# Swaps in a minibinder against archaeal elongation factor 1-beta

The target is elongation factor 1-beta from Archaea.

Target sequence: MANEVAVSMKIFLEDQGKMGETIAEISKIVKVNSHKTEDIGFGIKALKIIFLMPDGGGIDELEEKIATVPNVSQAQIEEVSRL

Starting binder: NRFRRFDPNMALIFRLWARKVLEAGDPDYYEEFRRRFQGFMEWQMEYLIRKALRGIRSPGERERVRREIERIFRRYRREYRRELEELLRELRSQ

Modelled complex:
């Protein structure tokens, strides 16, 4: 508990119809604790996820790895919270 | 170079939103599109600045990095101004 952080990340998708597949691929990289969508304008959705990780670095590397998942245009860390 | 990925994402979002606005066919959506996209660009710039400054303590280095990112986004604003004008022309021709 004292060694974990919750990471909130916004993920932009190339194809909205592949959101389920994209979540599955991201789940191979991090343990997704929760996810939801956010309307970012004109009915286009971004995927928002929260996952837990050890507090000790590596968050930028995870962001970059998630950005390489097919259908992900960009992944952006929004918040990091100690638990 | 940390900056190279922002133009593709801005281009994607512009295209996705423009498609929706053109499908609606109402020129009144142009002003909302313009405001939202300009806000999106500013939000992207601030995110990149925050990310780029992680771990940089020197005030001189922090200022230099901020100014470089701001310079890049001034170029993007000029480029997307042209795209916005083209979108408006297309809306008016429908």
């Amino acid at each position: 508990m004292a060694n974990e952080v919750a990471v909130s990340m916004k993920i932009f998708l190339e194809d909205q119809g592949k959101m389920g597949e994209t979540i599955a691929e991201i789940s191979k990289i991090v343990k997704v604790n929760s996810h939801k969508t956010e309307d970012i304008g004109f009915g286009i959705k971004a995927l928002k996820i929260i996952f837990l990780m050890p507090d000790g670095g590596g968050i930028d590397e995870l962001e970059e790895k998630i950005a390489t998942v097919p259908n992900v245009s960009q992944a952006q860390i929004e918040e990091v919270s100690r638990l | 170079n940390r900056f190279r990925r922002f133009d593709p994402n801005m281009a994607l979002i512009f295209r996705l939103w423009a498609r929706k606005v053109l499908e609606a066919g109402d020129p009144d959506y142009y002003e909302e599109f313009r405001r939202r996209f300009q806000g999106f660009m500013e939000w992207q710039m601030e995110y990149l600045i925050r990310k780029a400054l992680r771990g940089i303590r020197s005030p001189g280095e922090r200022e230099r990095v901020r100014r470089e990112i701001e310079r890049i986004f001034r170029r993007y604003r000029r480029e997307y101004r042209r795209e916005l004008e083209e979108l408006l022309r297309e809306l008016r021709s429908q």

All structures here are computed, and each verdict on binding is a prediction from a modelled interface, not a measurement.

## p.Asn9Leu

Per the model, binding moves upward from the starting design after p.Asn9Leu. Binder Asn9, in helix 1, rests against target Phe12 and Gln74 and hydrogen-bonds to Ser73 and Gln74. Leucine gives up the bonds but keeps the packing, while binder Arg54 gains packing against target Asp60. A nonpolar side chain probably suits the neighbouring aromatic ring better than an amide does. This mutant becomes the current lead.

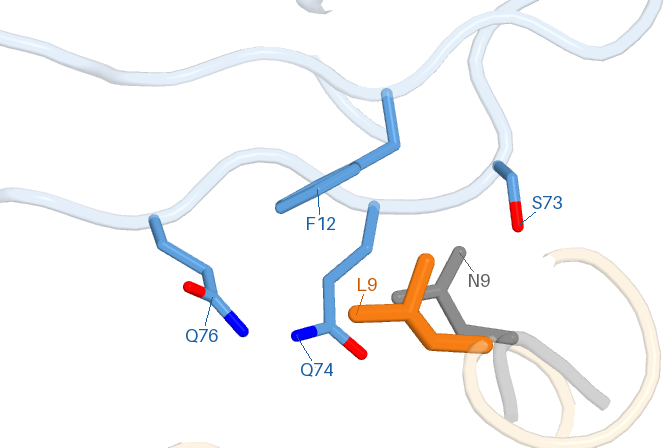
The p.Asn9Leu swap, with the old side chain in gray, the new one in orange, and target Phe12, Ser73, Gln74 and Gln76 in blue. Only one of the repeated predictions is pictured each time, with dashes for its possible hydrogen bonds; only those that persist from model to model count as bonds in the text.

## p.Glu32Asp

Against the current lead, the predicted outcome of p.Glu32Asp is a wash. Binder Glu32, in helix 2, lies against target Phe42, which the shorter aspartate hardly reaches. Elsewhere, binder Tyr47 gains a hydrogen bond to the backbone of target Ala75, and binder Lys51 a salt bridge to target Glu64, perhaps offsetting the lost packing. The swap is not kept.

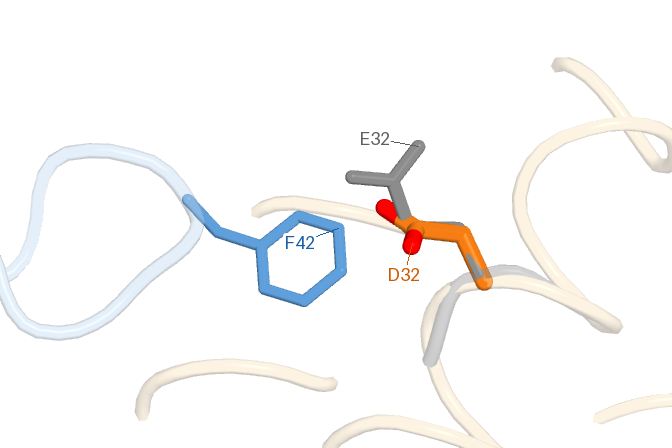
The p.Glu32Asp swap beside target Phe42.

## p.Phe33Val

The p.Phe33Val mutant is predicted to underperform the current lead by a wide margin. Binder Phe33, in helix 2, packs against Phe42 in a target loop; with valine, the binder cannot be placed with confidence. The small, branched side chain may leave a hollow beside the target ring, and it is also less suited to a helix. Phe33 stays.

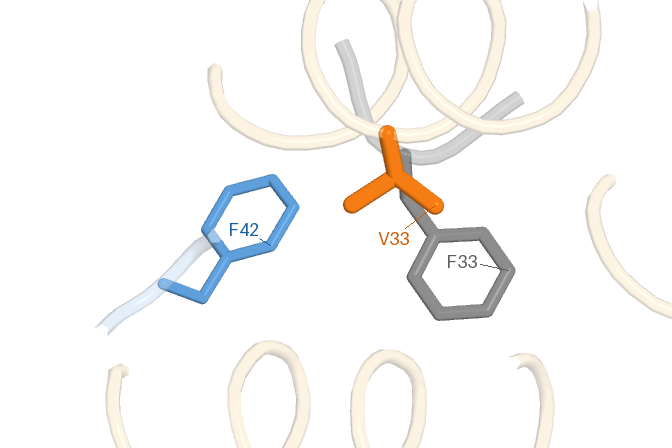
The p.Phe33Val swap beside target Phe42.

## p.Arg54Thr

The expectation is that p.Arg54Thr weakens binding. Binder Arg54 reaches from a loop to lie against target Asp60 and form a salt bridge with it. Threonine, short and uncharged, makes no lasting contact. Binder Trp43 also loses its packing with target Gln76, and binder Gln44 its hydrogen bond to target Gln74, so the charge pair may steady this end of the interface. Arg54 is retained.

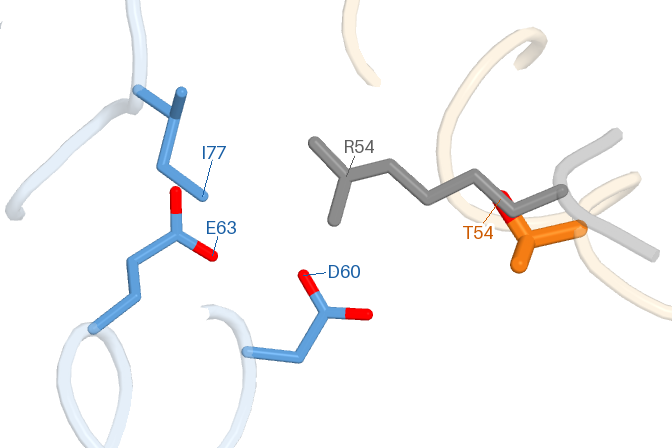
The p.Arg54Thr swap with target Asp60, Glu63 and Ile77.

## p.Arg36Leu

The binder bearing p.Arg36Leu is modelled to engage the target about as tightly as the current lead does. Both arginine and leucine at this helix 2 position lean on target Phe42. That suggests the contact relies on the hydrocarbon part of the side chain and has little need of its charge. The lead is unchanged.

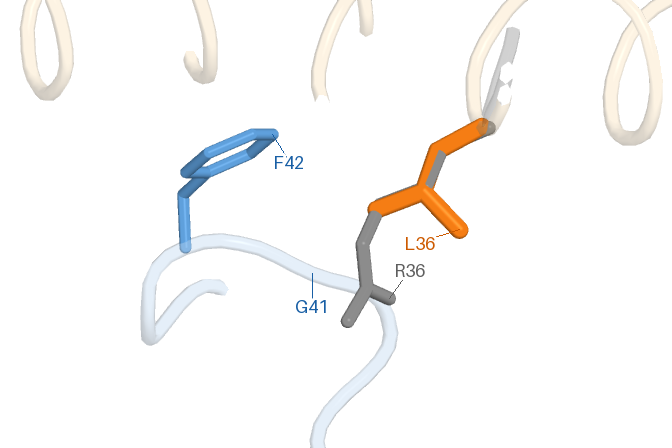
The p.Arg36Leu swap with target Gly41 and Phe42.

## p.Leu12Met

After p.Leu12Met, computed binding moves downward relative to the current lead. Binder Leu12, in helix 1, sits against target Glu14. Methionine extends that contact to target Leu13 and Ser73, and binder Arg36 picks up target Gly41. The added contacts do not explain the loss, though holding a more flexible side chain still could carry a cost. Leu12 stays.

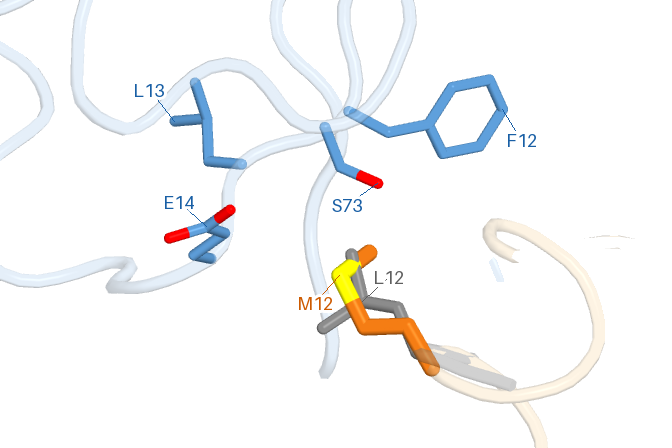
The p.Leu12Met swap with target Phe12, Leu13, Glu14 and Ser73.

## p.Ile13Leu

For p.Ile13Leu, the predicted result is a large loss against the current lead. Binder Ile13, in helix 1, only grazes target Phe12 and Ile40, whereas leucine presses against both. Binder Tyr29 also gains contact with target Phe42, and binder Arg36 with target Gly41. Nothing in these contacts accounts for such a drop; possibly the altered branching changes how the helix seats. The swap is dropped.

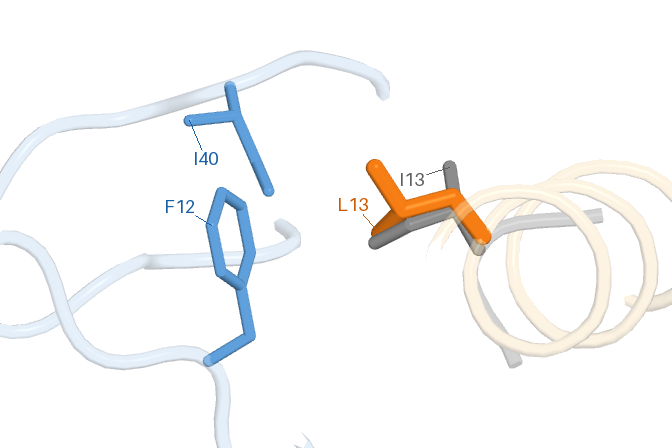
The p.Ile13Leu swap with target Phe12 and Ile40.

## p.Ile13Met

In the model, p.Ile13Met underperforms the current lead. Methionine replaces isoleucine's light touch on target Phe12 and Ile40 with firmer packing against Ile40, and binder Arg36 again meets target Gly41. Neither replacement branches next to the backbone as isoleucine does, so shape may matter more here than extra contact. Ile13 stays.

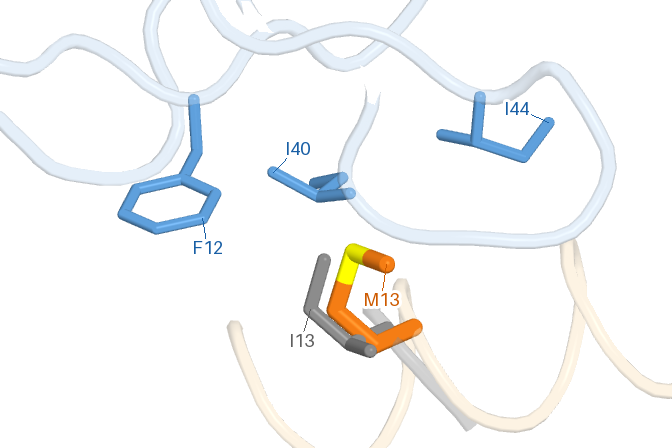
The p.Ile13Met swap with target Phe12, Ile40 and Ile44.

## p.Leu9His

The p.Leu9His swap is expected to weaken binding relative to the current lead. Histidine touches the same target residues as leucine, Phe12 and Gln74, so the contacts alone do not separate them. Histidine and the original asparagine are both polar and both trail leucine, which points to a preference for a nonpolar side chain. Leu9 is retained.

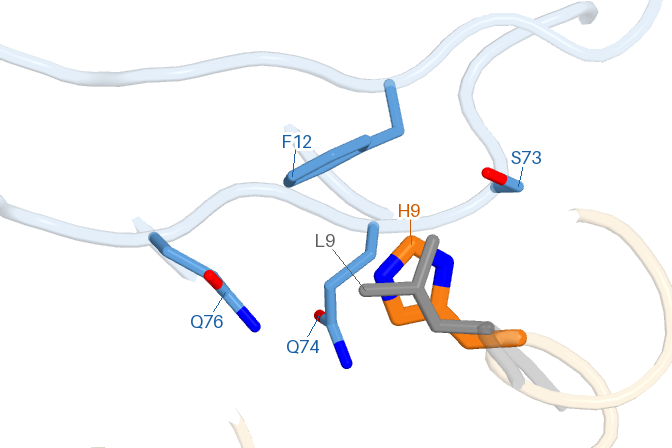
The p.Leu9His swap with target Phe12, Ser73, Gln74 and Gln76.

## p.Tyr29His

With p.Tyr29His, the binder is predicted to hold the target about as tightly as the current lead does. Binder Tyr29, in helix 2, merely brushes target Phe42, as does histidine, so neither ring seems to contribute much. Binder Tyr47 gains a hydrogen bond to the backbone of target Ala75 without evident benefit. The swap is not kept.

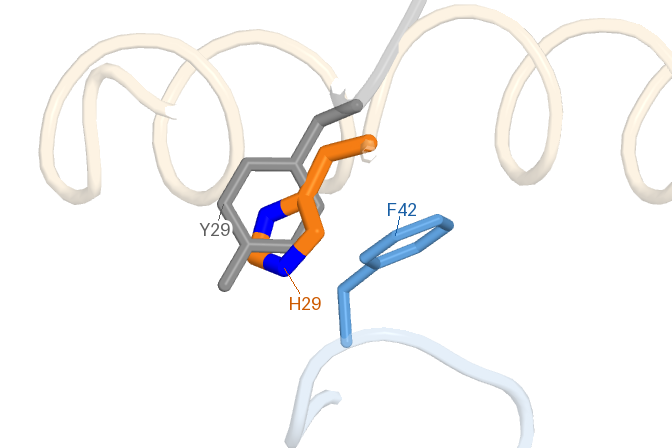
The p.Tyr29His swap near target Phe42.

## p.Lys20Tyr

Modelled binding falls below that of the current lead after p.Lys20Tyr. Binder Lys20, in helix 1, lies along target Phe42 and Ile44. Tyrosine keeps the first contact but trades Ile44 for target Gly43. A rigid ring may follow this surface less well than a flexible chain, and glycine offers less nonpolar surface than isoleucine. Lys20 stays.

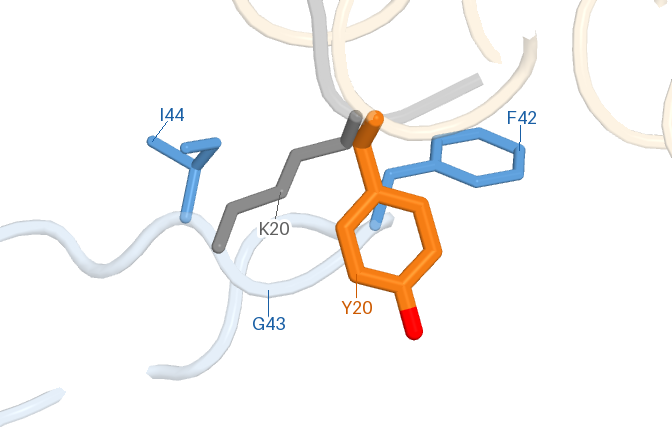
The p.Lys20Tyr swap with target Phe42, Gly43 and Ile44.

## p.Tyr47Ser and p.Lys51Tyr

Together, p.Tyr47Ser and p.Lys51Tyr give a large predicted loss against the current lead. In helix 2, binder Tyr47 hydrogen-bonds to target Glu63 and rests on target Gln76, while binder Lys51 forms a salt bridge with the same glutamate. The double mutant has no reliable binding arrangement. Losing both the ring and the positive charge is a plausible cause, but this mutant cannot separate the two. Neither swap is kept.

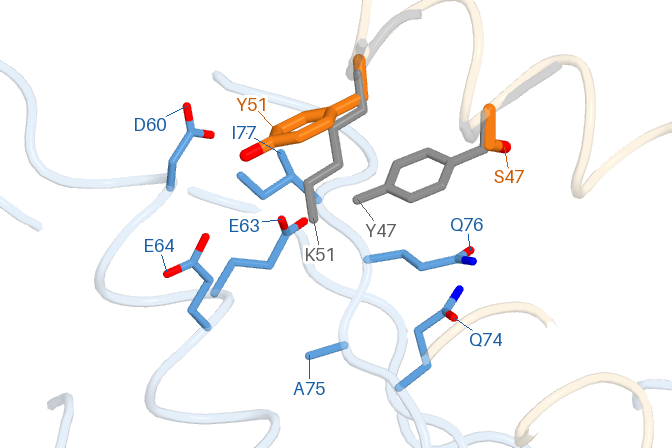
The p.Tyr47Ser and p.Lys51Tyr mutant laid onto the earlier design's pose, with target residues including Glu63, Glu64 and Gln76.

## p.Tyr29Ala

The p.Tyr29Ala mutant is computed to outperform the current lead. Tyrosine only skims target Phe42, and alanine has no consistent contact with the target. Binder Tyr47 gains the hydrogen bond to the backbone of target Ala75, but that bond also appears in mutants that merely match the lead. Alanine may instead help by favouring the helix or removing unneeded bulk. This mutant, which also carries Leu9, becomes the current lead.

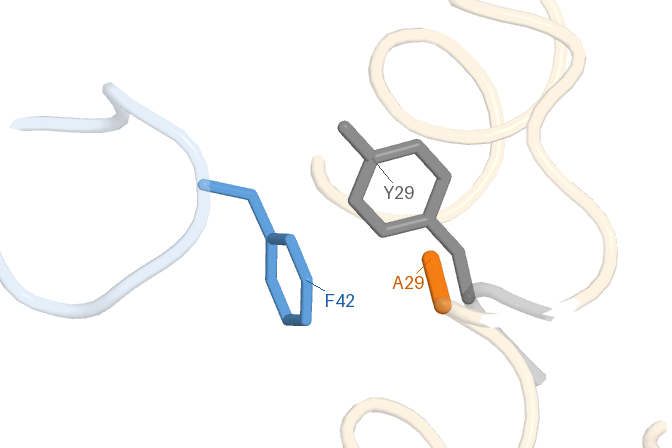
The p.Tyr29Ala swap near target Phe42.

## p.Leu12Gln

The prediction is that p.Leu12Gln weakens binding. Glutamine exchanges leucine's packing against target Glu14 for hydrogen bonds to target Ser73 and the Leu13 backbone. Binder Gln44 moves its hydrogen bond from target Gln74 to Gln76, binder Lys51 gains a salt bridge to target Glu63, and binder Tyr47 lets go of target Gln74 and Ala75. The new bonds may not repay the cost of stripping water from the amide. Leu12 stays.

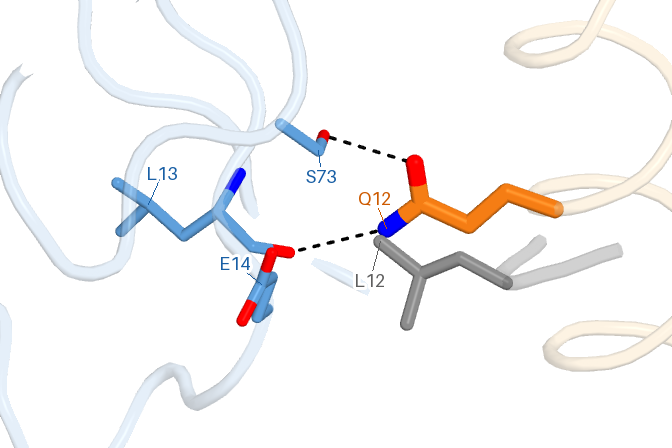
The p.Leu12Gln swap with target Leu13, Glu14 and Ser73.

## p.Tyr47Asp

The binder bearing p.Tyr47Asp is predicted to engage the target far less tightly than the current lead does. In that lead, binder Tyr47 covers target Gln74 and Gln76 and hydrogen-bonds to the Ala75 backbone. With aspartate, the model finds no trustworthy placement for the binder. The swap removes the ring and probably brings a negative charge close to target Glu63. Tyr47 is retained.

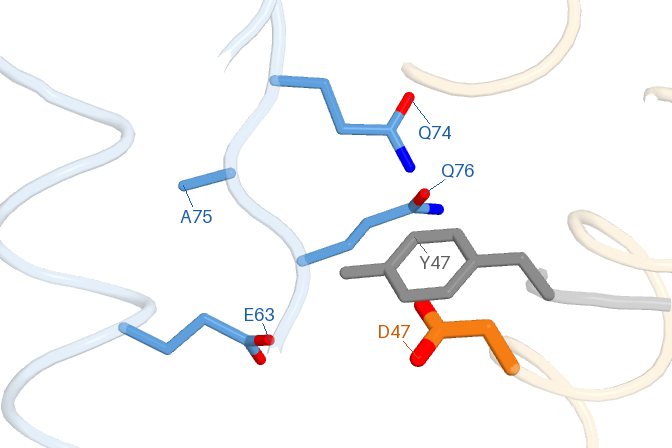
The p.Tyr47Asp swap with target Glu63, Gln74, Ala75 and Gln76.

## p.Lys20Arg

Per the model, p.Lys20Arg moves binding neither up nor down to any clear degree. Arginine preserves lysine's packing against target Phe42 and Ile44 and adds hydrogen bonds to the backbone of target Phe42 and Gly43. A long, flexible, positive side chain appears sufficient, and the added bonds may simply replace bonds to water. The current lead keeps Lys20.

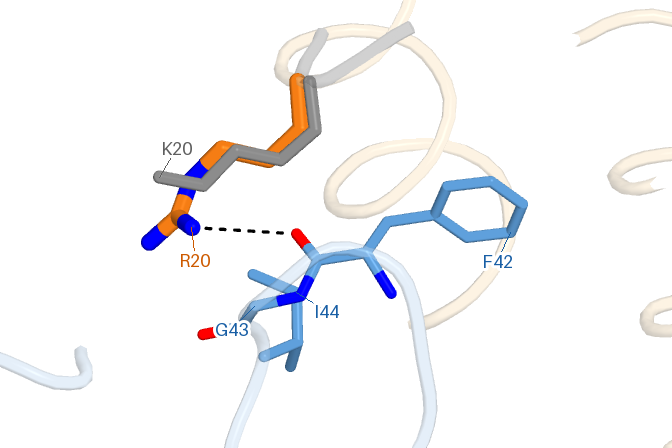
The p.Lys20Arg swap with target Phe42, Gly43 and Ile44.

## p.Trp43Glu and p.Leu53Asn

The computed outcome for p.Trp43Glu with p.Leu53Asn is a gain over the current lead. Both positions are in helix 2. Binder Trp43 lies against target Phe12 and Gln76, whereas Glu43 makes no stable target contact, and neither does Leu53 or Asn53. Binder Gln44 shifts its hydrogen bond from target Gln74 to Gln76, binder Lys51 gains a salt bridge to target Glu63, and binder Tyr47 releases target Gln74 and Ala75.

The same rearrangement accompanies the loss with p.Leu12Gln, so the contacts leave this gain unexplained, and neither swap can be credited alone. Both are carried forward into the current lead.

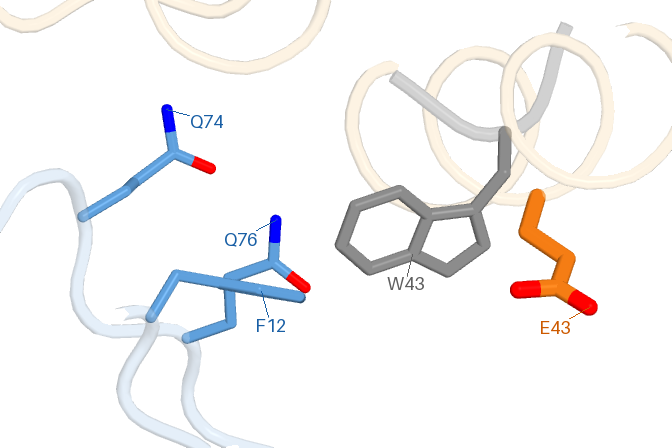
The p.Trp43Glu swap with target Phe12, Gln74 and Gln76.

## p.Leu12Tyr

The p.Leu12Tyr mutant falls far short of the current lead in the model. Tyrosine hydrogen-bonds to the backbone of target Leu13 and Glu14 in place of leucine's packing against Glu14, and binder Lys20 loses contact with target Ile44. The bulky ring may nudge helix 1 out of position. Since methionine and glutamine also fare worse, the site seems to prefer leucine's compact, nonpolar shape. The swap is dropped.

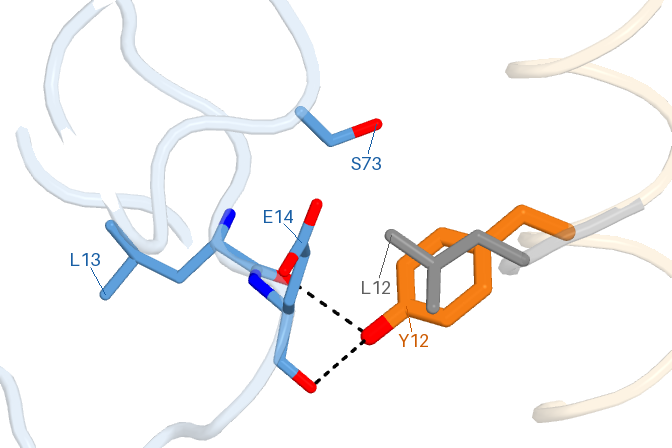
The p.Leu12Tyr swap with target Leu13, Glu14 and Ser73.

## The resulting design

The best design overall carries p.Asn9Leu, p.Tyr29Ala, p.Trp43Glu and p.Leu53Asn. Its predicted binding is far better than that of the starting binder, and its interface is modelled with confidence.

Final binder: NRFRRFDPLMALIFRLWARKVLEAGDPDAYEEFRRRFQGFMEEQMEYLIRKANRGIRSPGERERVRREIERIFRRYRREYRRELEELLRELRSQ

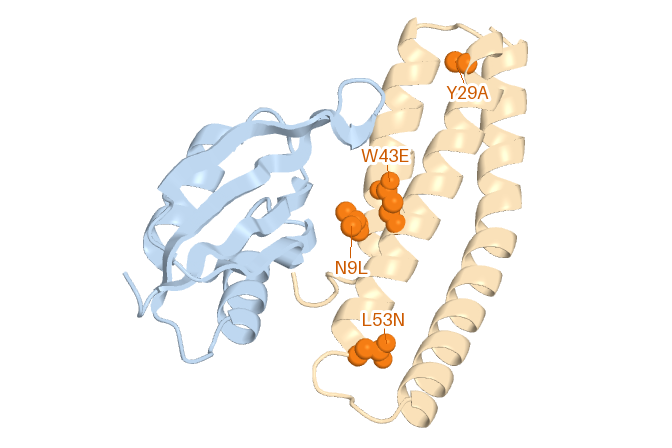
The whole final complex, with the target in pale blue, the binder in pale orange and the side chains that differ from the start as orange spheres.

## What this target wants from a binder

The predictions favour surrounding target Phe42 with rings and hydrocarbon chains, supplied by binder Trp17, Lys20, Val21, Glu32, Phe33 and Arg36. Among the swaps tried in this group, replacing Phe33 with valine costs most. Position 20 takes lysine or arginine better than tyrosine, while 32 tolerates aspartate and 36 leucine. Nearby position 29 does better with alanine than with either ring. Binder Trp17 also spans target Ile40, Gly41 and Ile44 and bonds to the Gly41 backbone, though no mutant tests it.

Around target Phe12 and Glu14, the model prefers nonpolar side chains of particular shapes: leucine at binder positions 9 and 12 and isoleucine at 13, alongside the untested Phe40. At the acidic target helix bearing Asp60, Glu63 and Glu64, it favours binder Tyr47 and the long, positive Arg54. Binder Lys51 adds salt bridges there but is never swapped alone.

The predictions argue against shrinking binder Phe33, putting an acid at 47, removing the charge at 54, or placing polar side chains at 9 and 12. They also caution against choosing a swap only because it adds contacts or hydrogen bonds, since several such swaps leave modelled binding unchanged or weaker.